Interviewer: Which two sequences are on the table?

Designer: The target is the flagellar protein FlgN, from Bacteria, a chaperone for hook-associated proteins.

Target, FlgN: MVQRKKLTMNDLLVVKLIETINAEIRLFHDLLNLLREEQAAIVADDLDGIDASVVQQRRLAAEAQLLEAERIQVVEELSNWLNMDPGNRNLGRLIGLLESERGEELAHMRQTLLDLNQKIRATNENNAFLVRQSMRYTERCLEILSGQPAGQNVYGQFGKARKSNLRSVLNRTA

Binder, the 68-residue starting minibinder: DDDDDDDEGISFAAWLRSGAWGAHQAEVQRFLYRKLLERQIRRLEEAGDSPEIREAIEKIREILRQLP

In silico complex, binder last:
């Protein structure tokens, strides 16, 4: 009776943990694919592609936060059931207290989450670099056009005033 | 001393709190707005040359000059 109740609770919580992490893994694969689509769109100067990808990234980011909150809650409940010290209630430590088969499965899943997070963070940093490089190229094109369009470079509406304004705007950092 | 099984490396929320993703998202929005205005100028130039087209282009260029 007592043993059956404890095993039933642990089984339910471990199953819920596995399901939550699997959902996170699938969602992170989708997020990584969106980041790679953004990268390709930046390289191709595909503005609609960049926008569409970033919009979907925001949706997946919100879902990722919800799944992480669920995972943390399940880890906390399992950790409490296993009498873990409050300072040690994390997935990595919890895995070491589970039976061998479940522990190995969750360790593999945790490693998968780790790898996906590293790739997501790295791809986002690469995309940030690409956008900043594209912005610098645009600044050069605006400077060329301001001196070029009428072949006159005289103070049409893009003479000194436009060049000065563009410099001020582009140099203004928030 | 602590064993280092903390879950920061799998924490999406911790990464969001670092600000790296949010800063990029904001920069992309500014980048896209600028690029879309520049694309609209090119479309207007391709449509022809009239006082109405020149005025529309100048209005867009004024917006571009006011962007951060």
């Amino acid at each position: 009776m007592v043993q059956r109740k404890k095993l039933t609770m642990n089984d339910l919580l471990v199953v819920k943990l596995i399901e939550t992490i699997n959902a996170e893994i699938r969602l992170f694969h989708d997020l990584l694919n969106l980041l790679r689509e953004e990268q390709a769109a930046i390289v191709a100067d595909d503005l609609d592609g960049i926008d569409a990808s970033v919009v979907q990234q925001r949706r997946l980011a919100a879902e990722a936060q919800l799944l992480e909150a669920e995972r943390i809650q399940v880890v906390e409940e399992l950790s409490n059931w296993l009498n873990m010290d409050p300072g040690n209630r994390n997935l990595g430590r919890l895995i070491g207290l589970l039976e061998s088969e479940r522990g190995e499965e969750l360790a593999h899943m945790r490693q998968t989450l780790l790898d996906l997070n590293q790739k997501i963070r790295a791809t986002n940093e690469n995309n940030a670099f690409l956008v900043r490089q594209s912005m610098r190229y645009t600044e050069r094109c605006l400077e060329i056009l301001s001196g070029q369009p009428a072949g006159q470079n005289v103070y049409g509406q893009f003479g000194k005033a436009r060049k000065s304004n563009l410099r001020s705007v582009l140099n203004r950092t928030a | 001393d602590d064993d280092d099984d903390d879950d920061e490396g799998i924490s999406f929320a911790a990464w969001l709190r670092s600000g790296a993703w949010g800063a990029h998202q904001a920069e992309v929005q500014r980048f896209l707005y600028r690029k879309l205005l520049e694309r609209q100028i090119r479309r207007l130039e391709e449509a022809g040359d009239s006082p109405e087209i020149r005025e529309a282009i100048e209005k867009i260029r004024e917006i571009l000059r006011q962007l951060p």

Interviewer: Where do they meet?

Designer: On the target's helices and a few neighboring loops. The binder's first helix lies near target Arg71, Arg110 and Leu113. Its second helix puts Phe12 against target Phe28, Leu31, Ala61 and Ala64, and Trp15 near Ile120, Arg121 and Asn124. The long third helix runs past target Gln57, Arg58, Leu47 and Arg132. Everything here, shapes and outcomes alike, is computed from a model's scoring of the interface, not measured.

Interviewer: The first round is p.Ile10Tyr+Gln25Leu+Glu27Leu. What do those residues do beforehand?

Designer: Ile10, in helix 1, packs against target Arg71, Arg110, Leu113 and Leu114, and its backbone hydrogen-bonds to Arg71. In helix 3, Gln25 hydrogen-bonds to Gln57 and Arg58, while Glu27 forms a salt bridge with Arg132. The trio is disfavored by the calculation, so the starting design remains the working design. Tyr10 gains a hydrogen bond to Arg110, but Leu25 and Leu27 can only pack. The combined loss of polar partners is a likely reason.

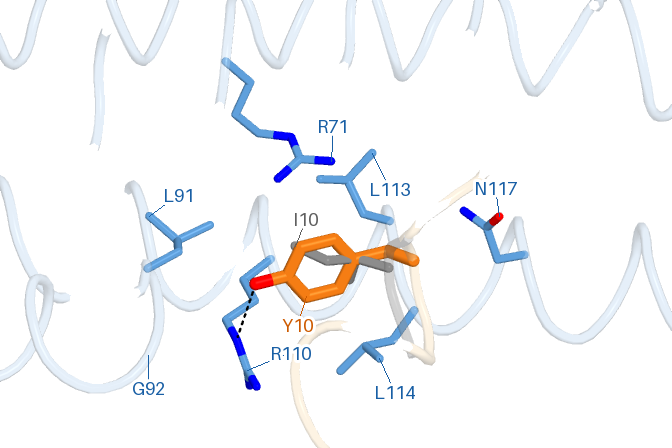
Close-up of p.Ile10Tyr near target Arg71, Arg110, Leu113 and Leu114, with the old side chain gray, the new one orange and the target's residues blue. Dashes in these pictures mark polar contacts in a single prediction; some don't hold up in repeat predictions, and the text doesn't count them.

Interviewer: Then p.Ser11His+Ala13Tyr+Arg39Asn?

Designer: Ser11, in the loop before helix 2, hydrogen-bonds to target Glu68, and through its backbone to Arg121. Ala13, in helix 2, offers a backbone hydrogen bond to Glu68. Arg39, in helix 3, only grazes Leu47 and Asp48. This version is predicted to bind far more weakly and is dropped. His11 now rests on Ile72 without either hydrogen bond, which may account for part of the drop. Tyr13 keeps its backbone bond and reaches Gln65; Asn39 still just grazes Leu47.

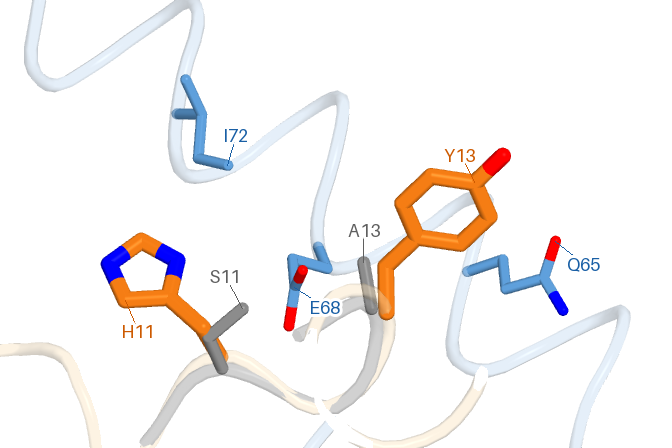
Close-up of p.Ser11His and p.Ala13Tyr near target Gln65, Glu68 and Ile72.

Interviewer: How about p.Phe12Met+Ala20Val+Glu27Ser?

Designer: Phe12 fills the greasy patch of target Phe28, Leu31, Ala61 and Ala64. Ala20, at the start of helix 3, is merely near Asn124, and Glu27 holds Arg132. By the model, the round is neither more nor less likely to bind, and the working design stays. Met12 keeps most of the patch, though not Ala61, probably because it is also hydrophobic. Val20 changes little. Ser27 gives up the salt bridge, so that bond does not look decisive by itself.

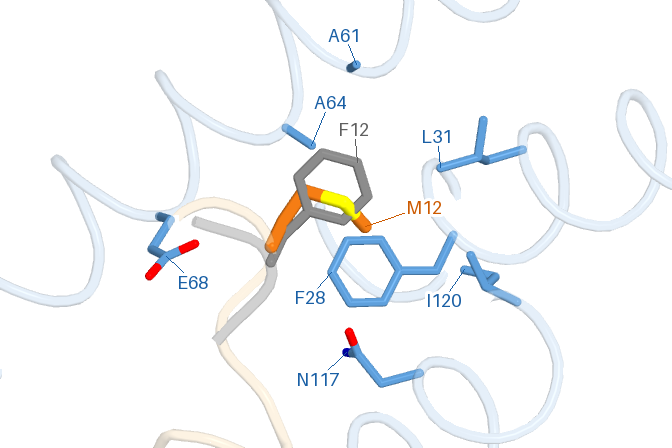
Close-up of p.Phe12Met near target Phe28, Leu31, Ala61 and Ala64.

Interviewer: The next round is p.His24Tyr+Gln29Phe+Lys35Val, all in helix 3.

Designer: His24 hydrogen-bonds to target Glu38 and packs among Asn124, Asn127, Ala128 and Val131. Gln29 sits loosely by Arg58, and Lys35 lies along Leu47. The calculation expects this combination to reduce affinity sharply, so it goes no further. Yet Tyr24 keeps its partners, Phe29 lies on Arg58 and Val35 stays on Leu47. Gln25 loses its bond to Arg58, but the contacts don't really explain so large a fall.

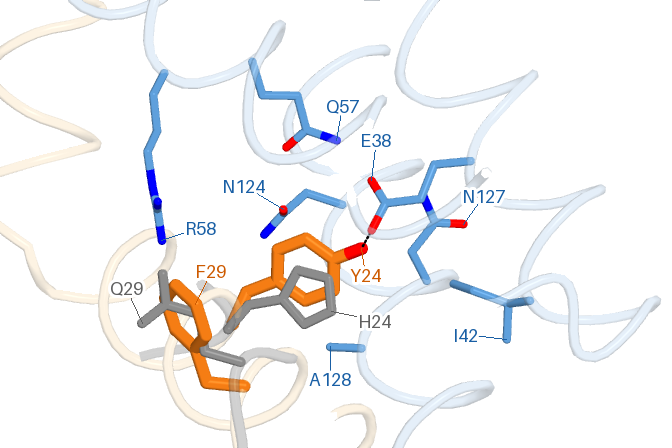
Close-up of p.His24Tyr and p.Gln29Phe near target Glu38, Arg58, Asn124 and Asn127.

Interviewer: And p.Asp1Asn+Gln29Asp?

Designer: Asp1, in the loose leading end, has no lasting partner, and Gln29 is the loose neighbor of Arg58. The prediction is essentially level with the working design, which is kept. Asn1 still touches nothing, while Asp29 forms a salt bridge with Arg58. Opposite charges do pair here, but with no visible gain; an exposed salt bridge often adds little.

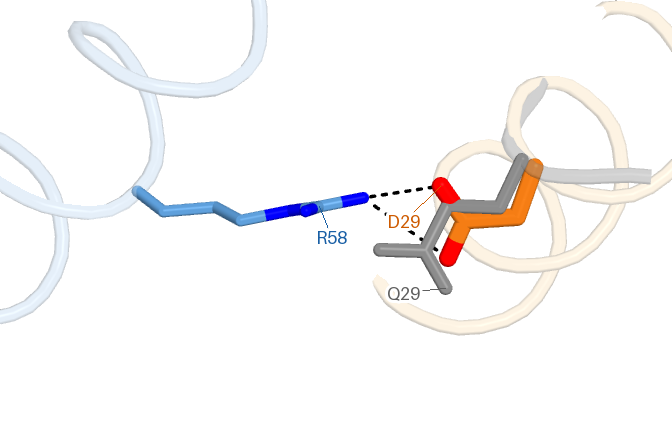
Close-up of p.Gln29Asp beside target Arg58.

Interviewer: What happens with p.Asp6Ser+Leu36Ala+Arg39Gln?

Designer: Asp6, in helix 1, reaches target Arg110 through its backbone. Leu36 packs on Leu47, and Arg39 skims the same area. The predicted binding holds steady, and the working design is unchanged. Ser6 keeps the backbone bond, as expected when only the side chain differs. Ala36 and Gln39 let go of the target, so neither original contact seems essential in this setting.

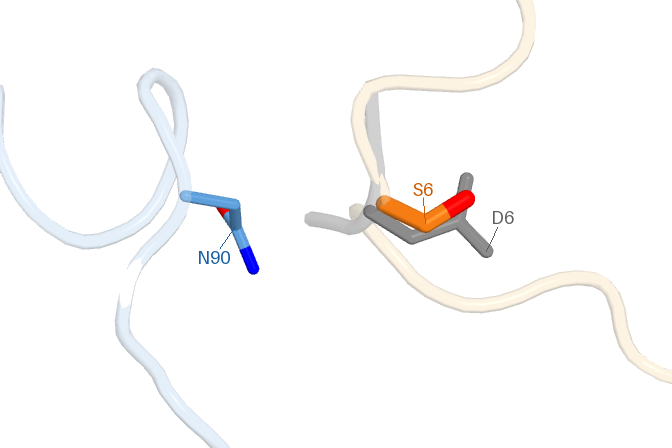
Close-up of p.Asp6Ser near target Asn90.

Interviewer: Next, p.Glu8Lys+Ala20Ile+Glu38Lys. Two of these reverse a charge.

Designer: Glu8, in helix 1, gives a backbone hydrogen bond to target Arg121. Ala20 is near Asn124, and Glu38, toward the far end of helix 3, is near Thr138. The model sees no real difference, so nothing is carried forward. Lys8 loses the bond and only brushes Arg121, Ile20 stays at the margin, and Lys38 drifts toward Leu142. These contacts are slight, which may be why the swaps cost so little.

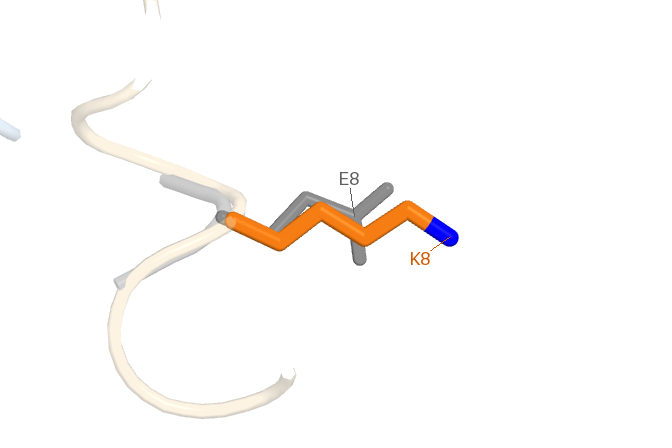
Close-up of p.Glu8Lys, with no target residue close enough to be drawn.

Interviewer: Then p.Val28Ile+Gln29Asn+Glu58Tyr?

Designer: Val28, in helix 3, packs on target Val54. Gln29 is by Arg58, and Glu58, in helix 4, faces no target residue. The round is predicted to bind about as well as the working design, which stays. Ile28 reaches further, to Glu38, Ile42, Ile50, Val54 and Val131, but His24 loses Val131 and Gln25 loses Arg58. The gain and losses may cancel. Asn29 remains loose, and Tyr58 touches nothing.

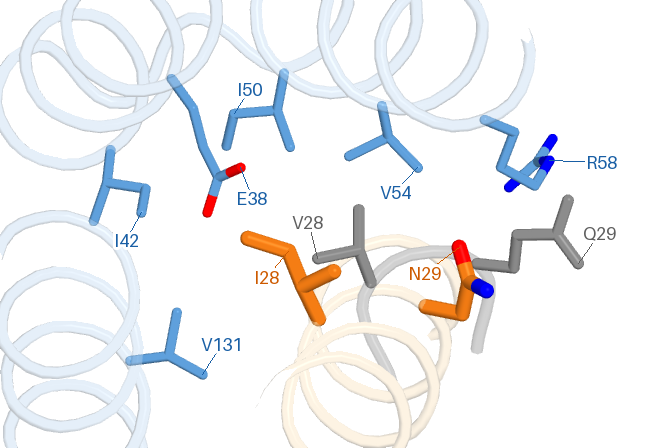
Close-up of p.Val28Ile and p.Gln29Asn near target Ile42, Ile50, Val54 and Arg58.

Interviewer: p.Ala20Glu+Gln25Asn comes next.

Designer: Ala20 sits at the edge near target Asn124, and Gln25 bonds to both Gln57 and Arg58. The pair is a poorer predicted binder and is set aside. Glu20 comes close to target Glu125, where like charges probably repel. The shorter Asn25 keeps Arg58 but loses Gln57. The round cannot separate the two effects.

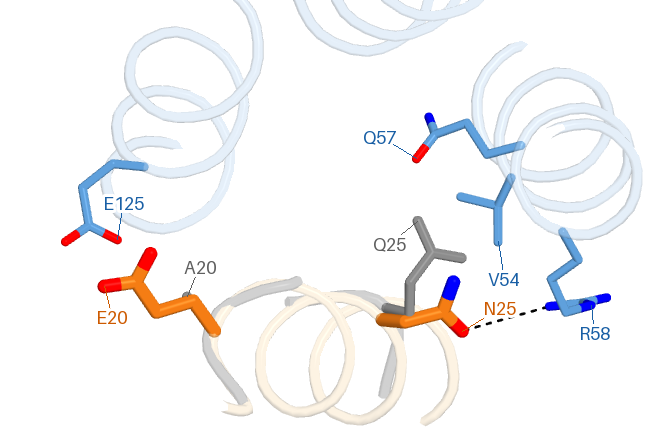
Close-up of p.Gln25Asn and p.Ala20Glu near target Gln57, Arg58 and Glu125.

Interviewer: And p.Arg39Lys+Arg65Glu?

Designer: Arg39 skims target Leu47 and Asp48, while Arg65, in helix 4, has no steady partner. The calculation favors neither version, and the working design stands. Neither Lys39 nor Glu65 settles on the target, so there is little contact to win or lose.

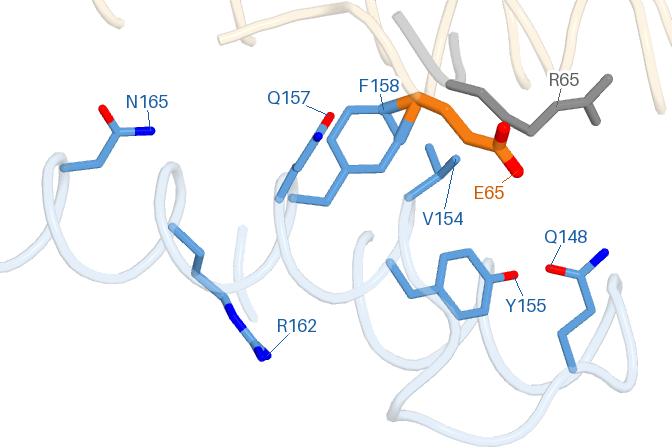
Close-up of p.Arg65Glu, with target Gln148, Tyr155 and Arg162 among the residues drawn.

Interviewer: Consider p.Ala13Thr+Trp15Phe in helix 2.

Designer: Ala13 makes its backbone bond to target Glu68, and Trp15 packs on Ile120, Arg121 and Asn124. Predicted affinity is much the same, so the substitutions are not kept. Thr13 adds a side-chain hydrogen bond to Glu68. Phe15 loses Ile120 but keeps Arg121 and Asn124, perhaps because it is still a broad aromatic ring.

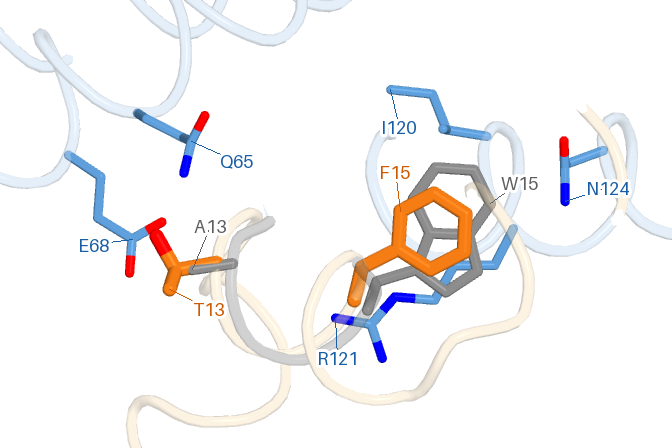
Close-up of p.Trp15Phe and p.Ala13Thr near target Glu68, Ile120, Arg121 and Asn124.

Interviewer: What about p.Glu8His+Gly9Ile+Arg65Glu?

Designer: Glu8 has its backbone bond to target Arg121, Gly9 lies lightly by Leu114, Asn117 and Arg121, and Arg65 is free. This one is less likely to bind, by the model, and is not adopted. His8 only brushes Arg121, Ile9 packs on Leu114, and Glu65 stays free. Meanwhile Ile10 loses Arg110. Ile9's extra bulk may crowd helix 1, though the round does not isolate it.

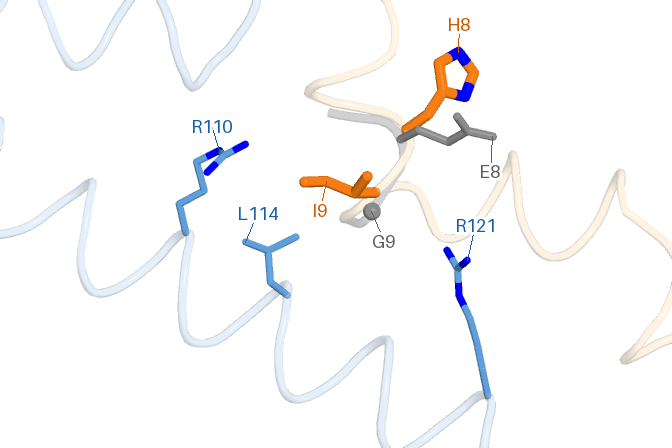
Close-up of p.Gly9Ile and p.Glu8His near target Arg110, Leu114 and Arg121.

Interviewer: Then p.Gln25Phe+Pro68Glu?

Designer: Gln25 bonds to target Gln57 and Arg58; Pro68, the binder's last residue, is just within reach of Val169. The forecast is a tie, and the working design continues. Phe25 swaps hydrogen bonds for packing on Val54 and Arg58, which may balance out. Glu68 lands beside target Glu139, a like charge, without a clear penalty.

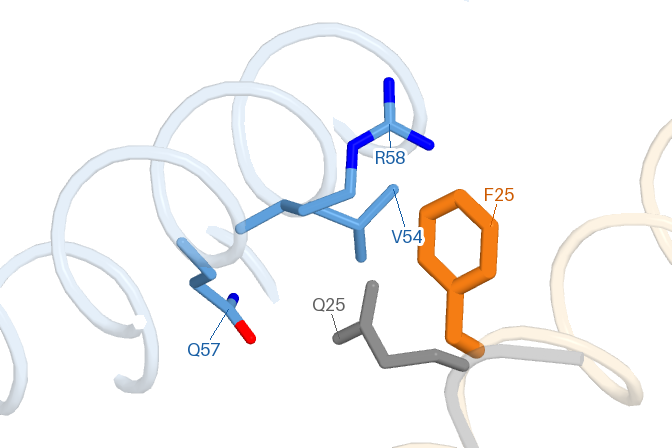
Close-up of p.Gln25Phe near target Val54, Gln57 and Arg58.

Interviewer: p.Trp15Gln+Leu32Asn+Arg65Phe makes two contact residues polar.

Designer: Trp15 packs on target Ile120, Arg121 and Asn124. Leu32, midway along helix 3, packs on Leu47, Ile50 and Asp51, and Arg65 is free. The set is strongly disfavored by the calculation and is rejected. Gln15 hydrogen-bonds to Asn117 and packs on Arg121, Asn32 keeps only Leu47, and Phe65 finds nothing. Losing hydrophobic surface at both contact positions is the likely cause, but their shares are unknown.

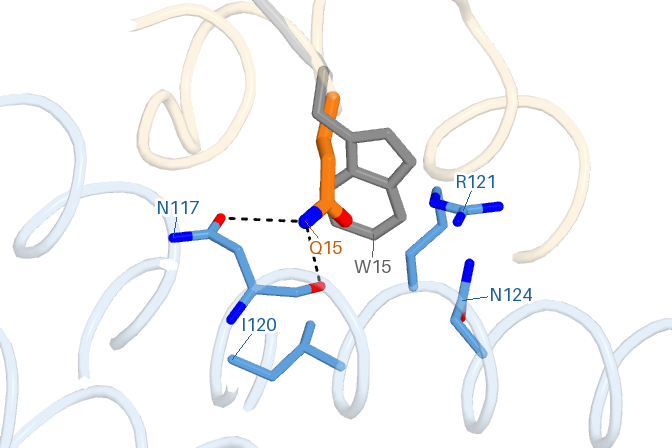
Close-up of p.Trp15Gln near target Asn117, Ile120, Arg121 and Asn124.

Interviewer: Next is p.Ala13Arg+Leu16Gln+Glu45Arg.

Designer: Ala13 has its backbone bond to target Glu68, Leu16 packs on Gln65, and Glu45, at the far end of helix 3, touches nothing. The trio is predicted to bind more tightly, so all three substitutions enter the working design. Arg13 packs on Glu68 and Ala69 and hydrogen-bonds to Gln65's backbone. Gln16 bonds to Gln65, and Arg45 reaches the backbone of Leu145, Gln148 and Pro149. The added polar contacts plausibly help, but no single substitution can claim the gain.

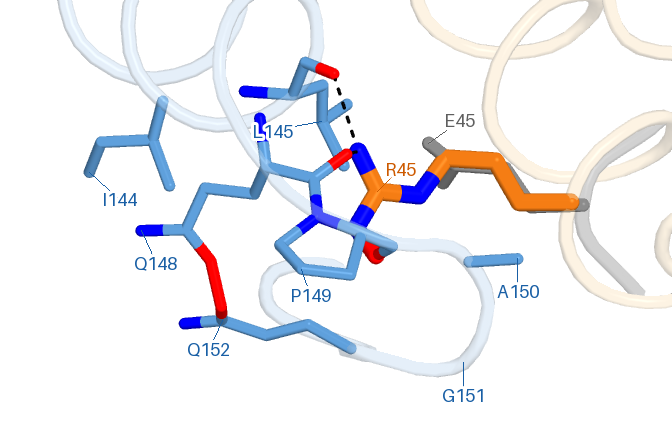
Close-up of p.Glu45Arg near target Leu145, Gln148, Pro149 and Ala150, with the old binder laid onto the new pose.

Interviewer: On that new background, p.Phe12Trp+Leu36Val?

Designer: Phe12 still fills the patch of target Phe28, Leu31, Ala61 and Ala64, and Leu36 packs on Leu47. The outcome is a draw by prediction, so the working design keeps Phe12 and Leu36. Trp12 holds the whole patch, likely because it too is large and aromatic. Val36, being smaller, hardly reaches Leu47.

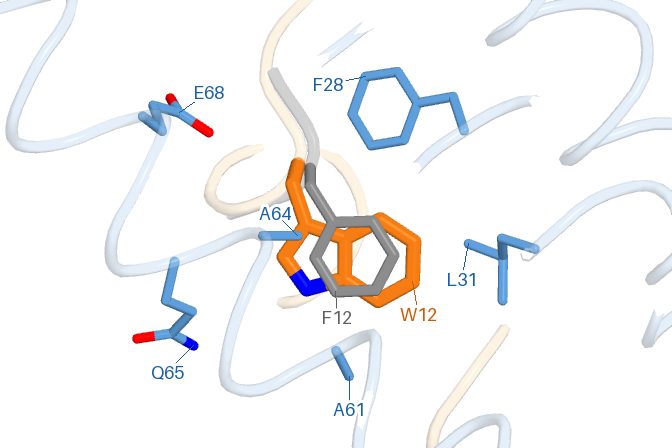
Close-up of p.Phe12Trp near target Phe28, Leu31, Ala61 and Ala64.

Interviewer: And p.Pro51Glu+Arg61Phe, both in helix 4?

Designer: Pro51 has no target partner, while Arg61 packs on target Ser146 and hydrogen-bonds to its backbone. The pair is expected to enhance affinity, and both substitutions join the working design. Glu51 still touches nothing. Phe61 trades the hydrogen bond for packing on Leu145 and Ser146, and hydrophobic contact with Leu145 may be part of the benefit. Glu51 could also contribute in ways the contacts don't show.

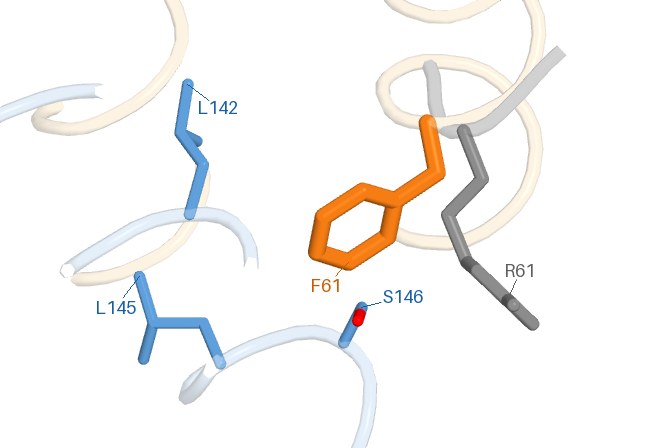
Close-up of p.Arg61Phe near target Leu142, Leu145 and Ser146.

Interviewer: Where does that leave the design?

Designer: This is the best predicted binder overall. It carries p.Ala13Arg+Leu16Gln+Glu45Arg+Pro51Glu+Arg61Phe and is favored over the start.

Final design: DDDDDDDEGISFRAWQRSGAWGAHQAEVQRFLYRKLLERQIRRLREAGDSEEIREAIEKIFEILRQLP

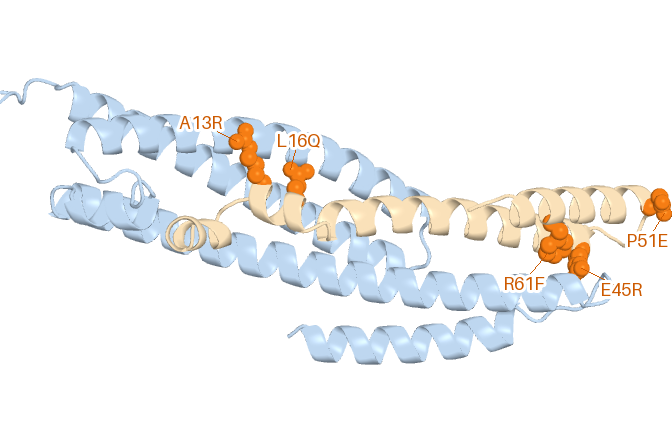
The whole final complex, with the target pale blue, the binder pale orange and the side chains that differ from the start shown as orange spheres.

Interviewer: So what does this target want from a binder?

Designer: The predictions favor a large hydrophobic residue at position 12, against target Phe28 and Leu31: Phe, Met and Trp all seem to serve. Position 15 appears to want an aromatic, since Phe is tolerated, while Gln appears in a much weaker round alongside Asn32. That same round makes Leu32, against Leu47 and Ile50, worth keeping.

Interviewer: And the polar positions?

Designer: Ser11 is best left alone, with its bonds to Glu68 and Arg121, though His11 was only tried in company. Arg13, Gln16 and Arg45 are favored as a set, near Gln65, Glu68 and the loop around Gln148. Position 25 is less strict: Leu and Asn appear in weaker rounds, yet Phe appears in a neutral one. The salt bridges at 27 and 29 look optional.

Interviewer: What should a designer avoid?

Designer: An acid at position 20, facing Glu125, is a risk, whereas Val and Ile there look harmless. Bulk at Gly9 is doubtful, and so is the His24, Gln29 and Lys35 combination, for reasons the contacts leave open. At the far end, Phe61 beside Leu145 is promising, but it arrives with Glu51, so testing each alone is the sensible way to learn which one matters.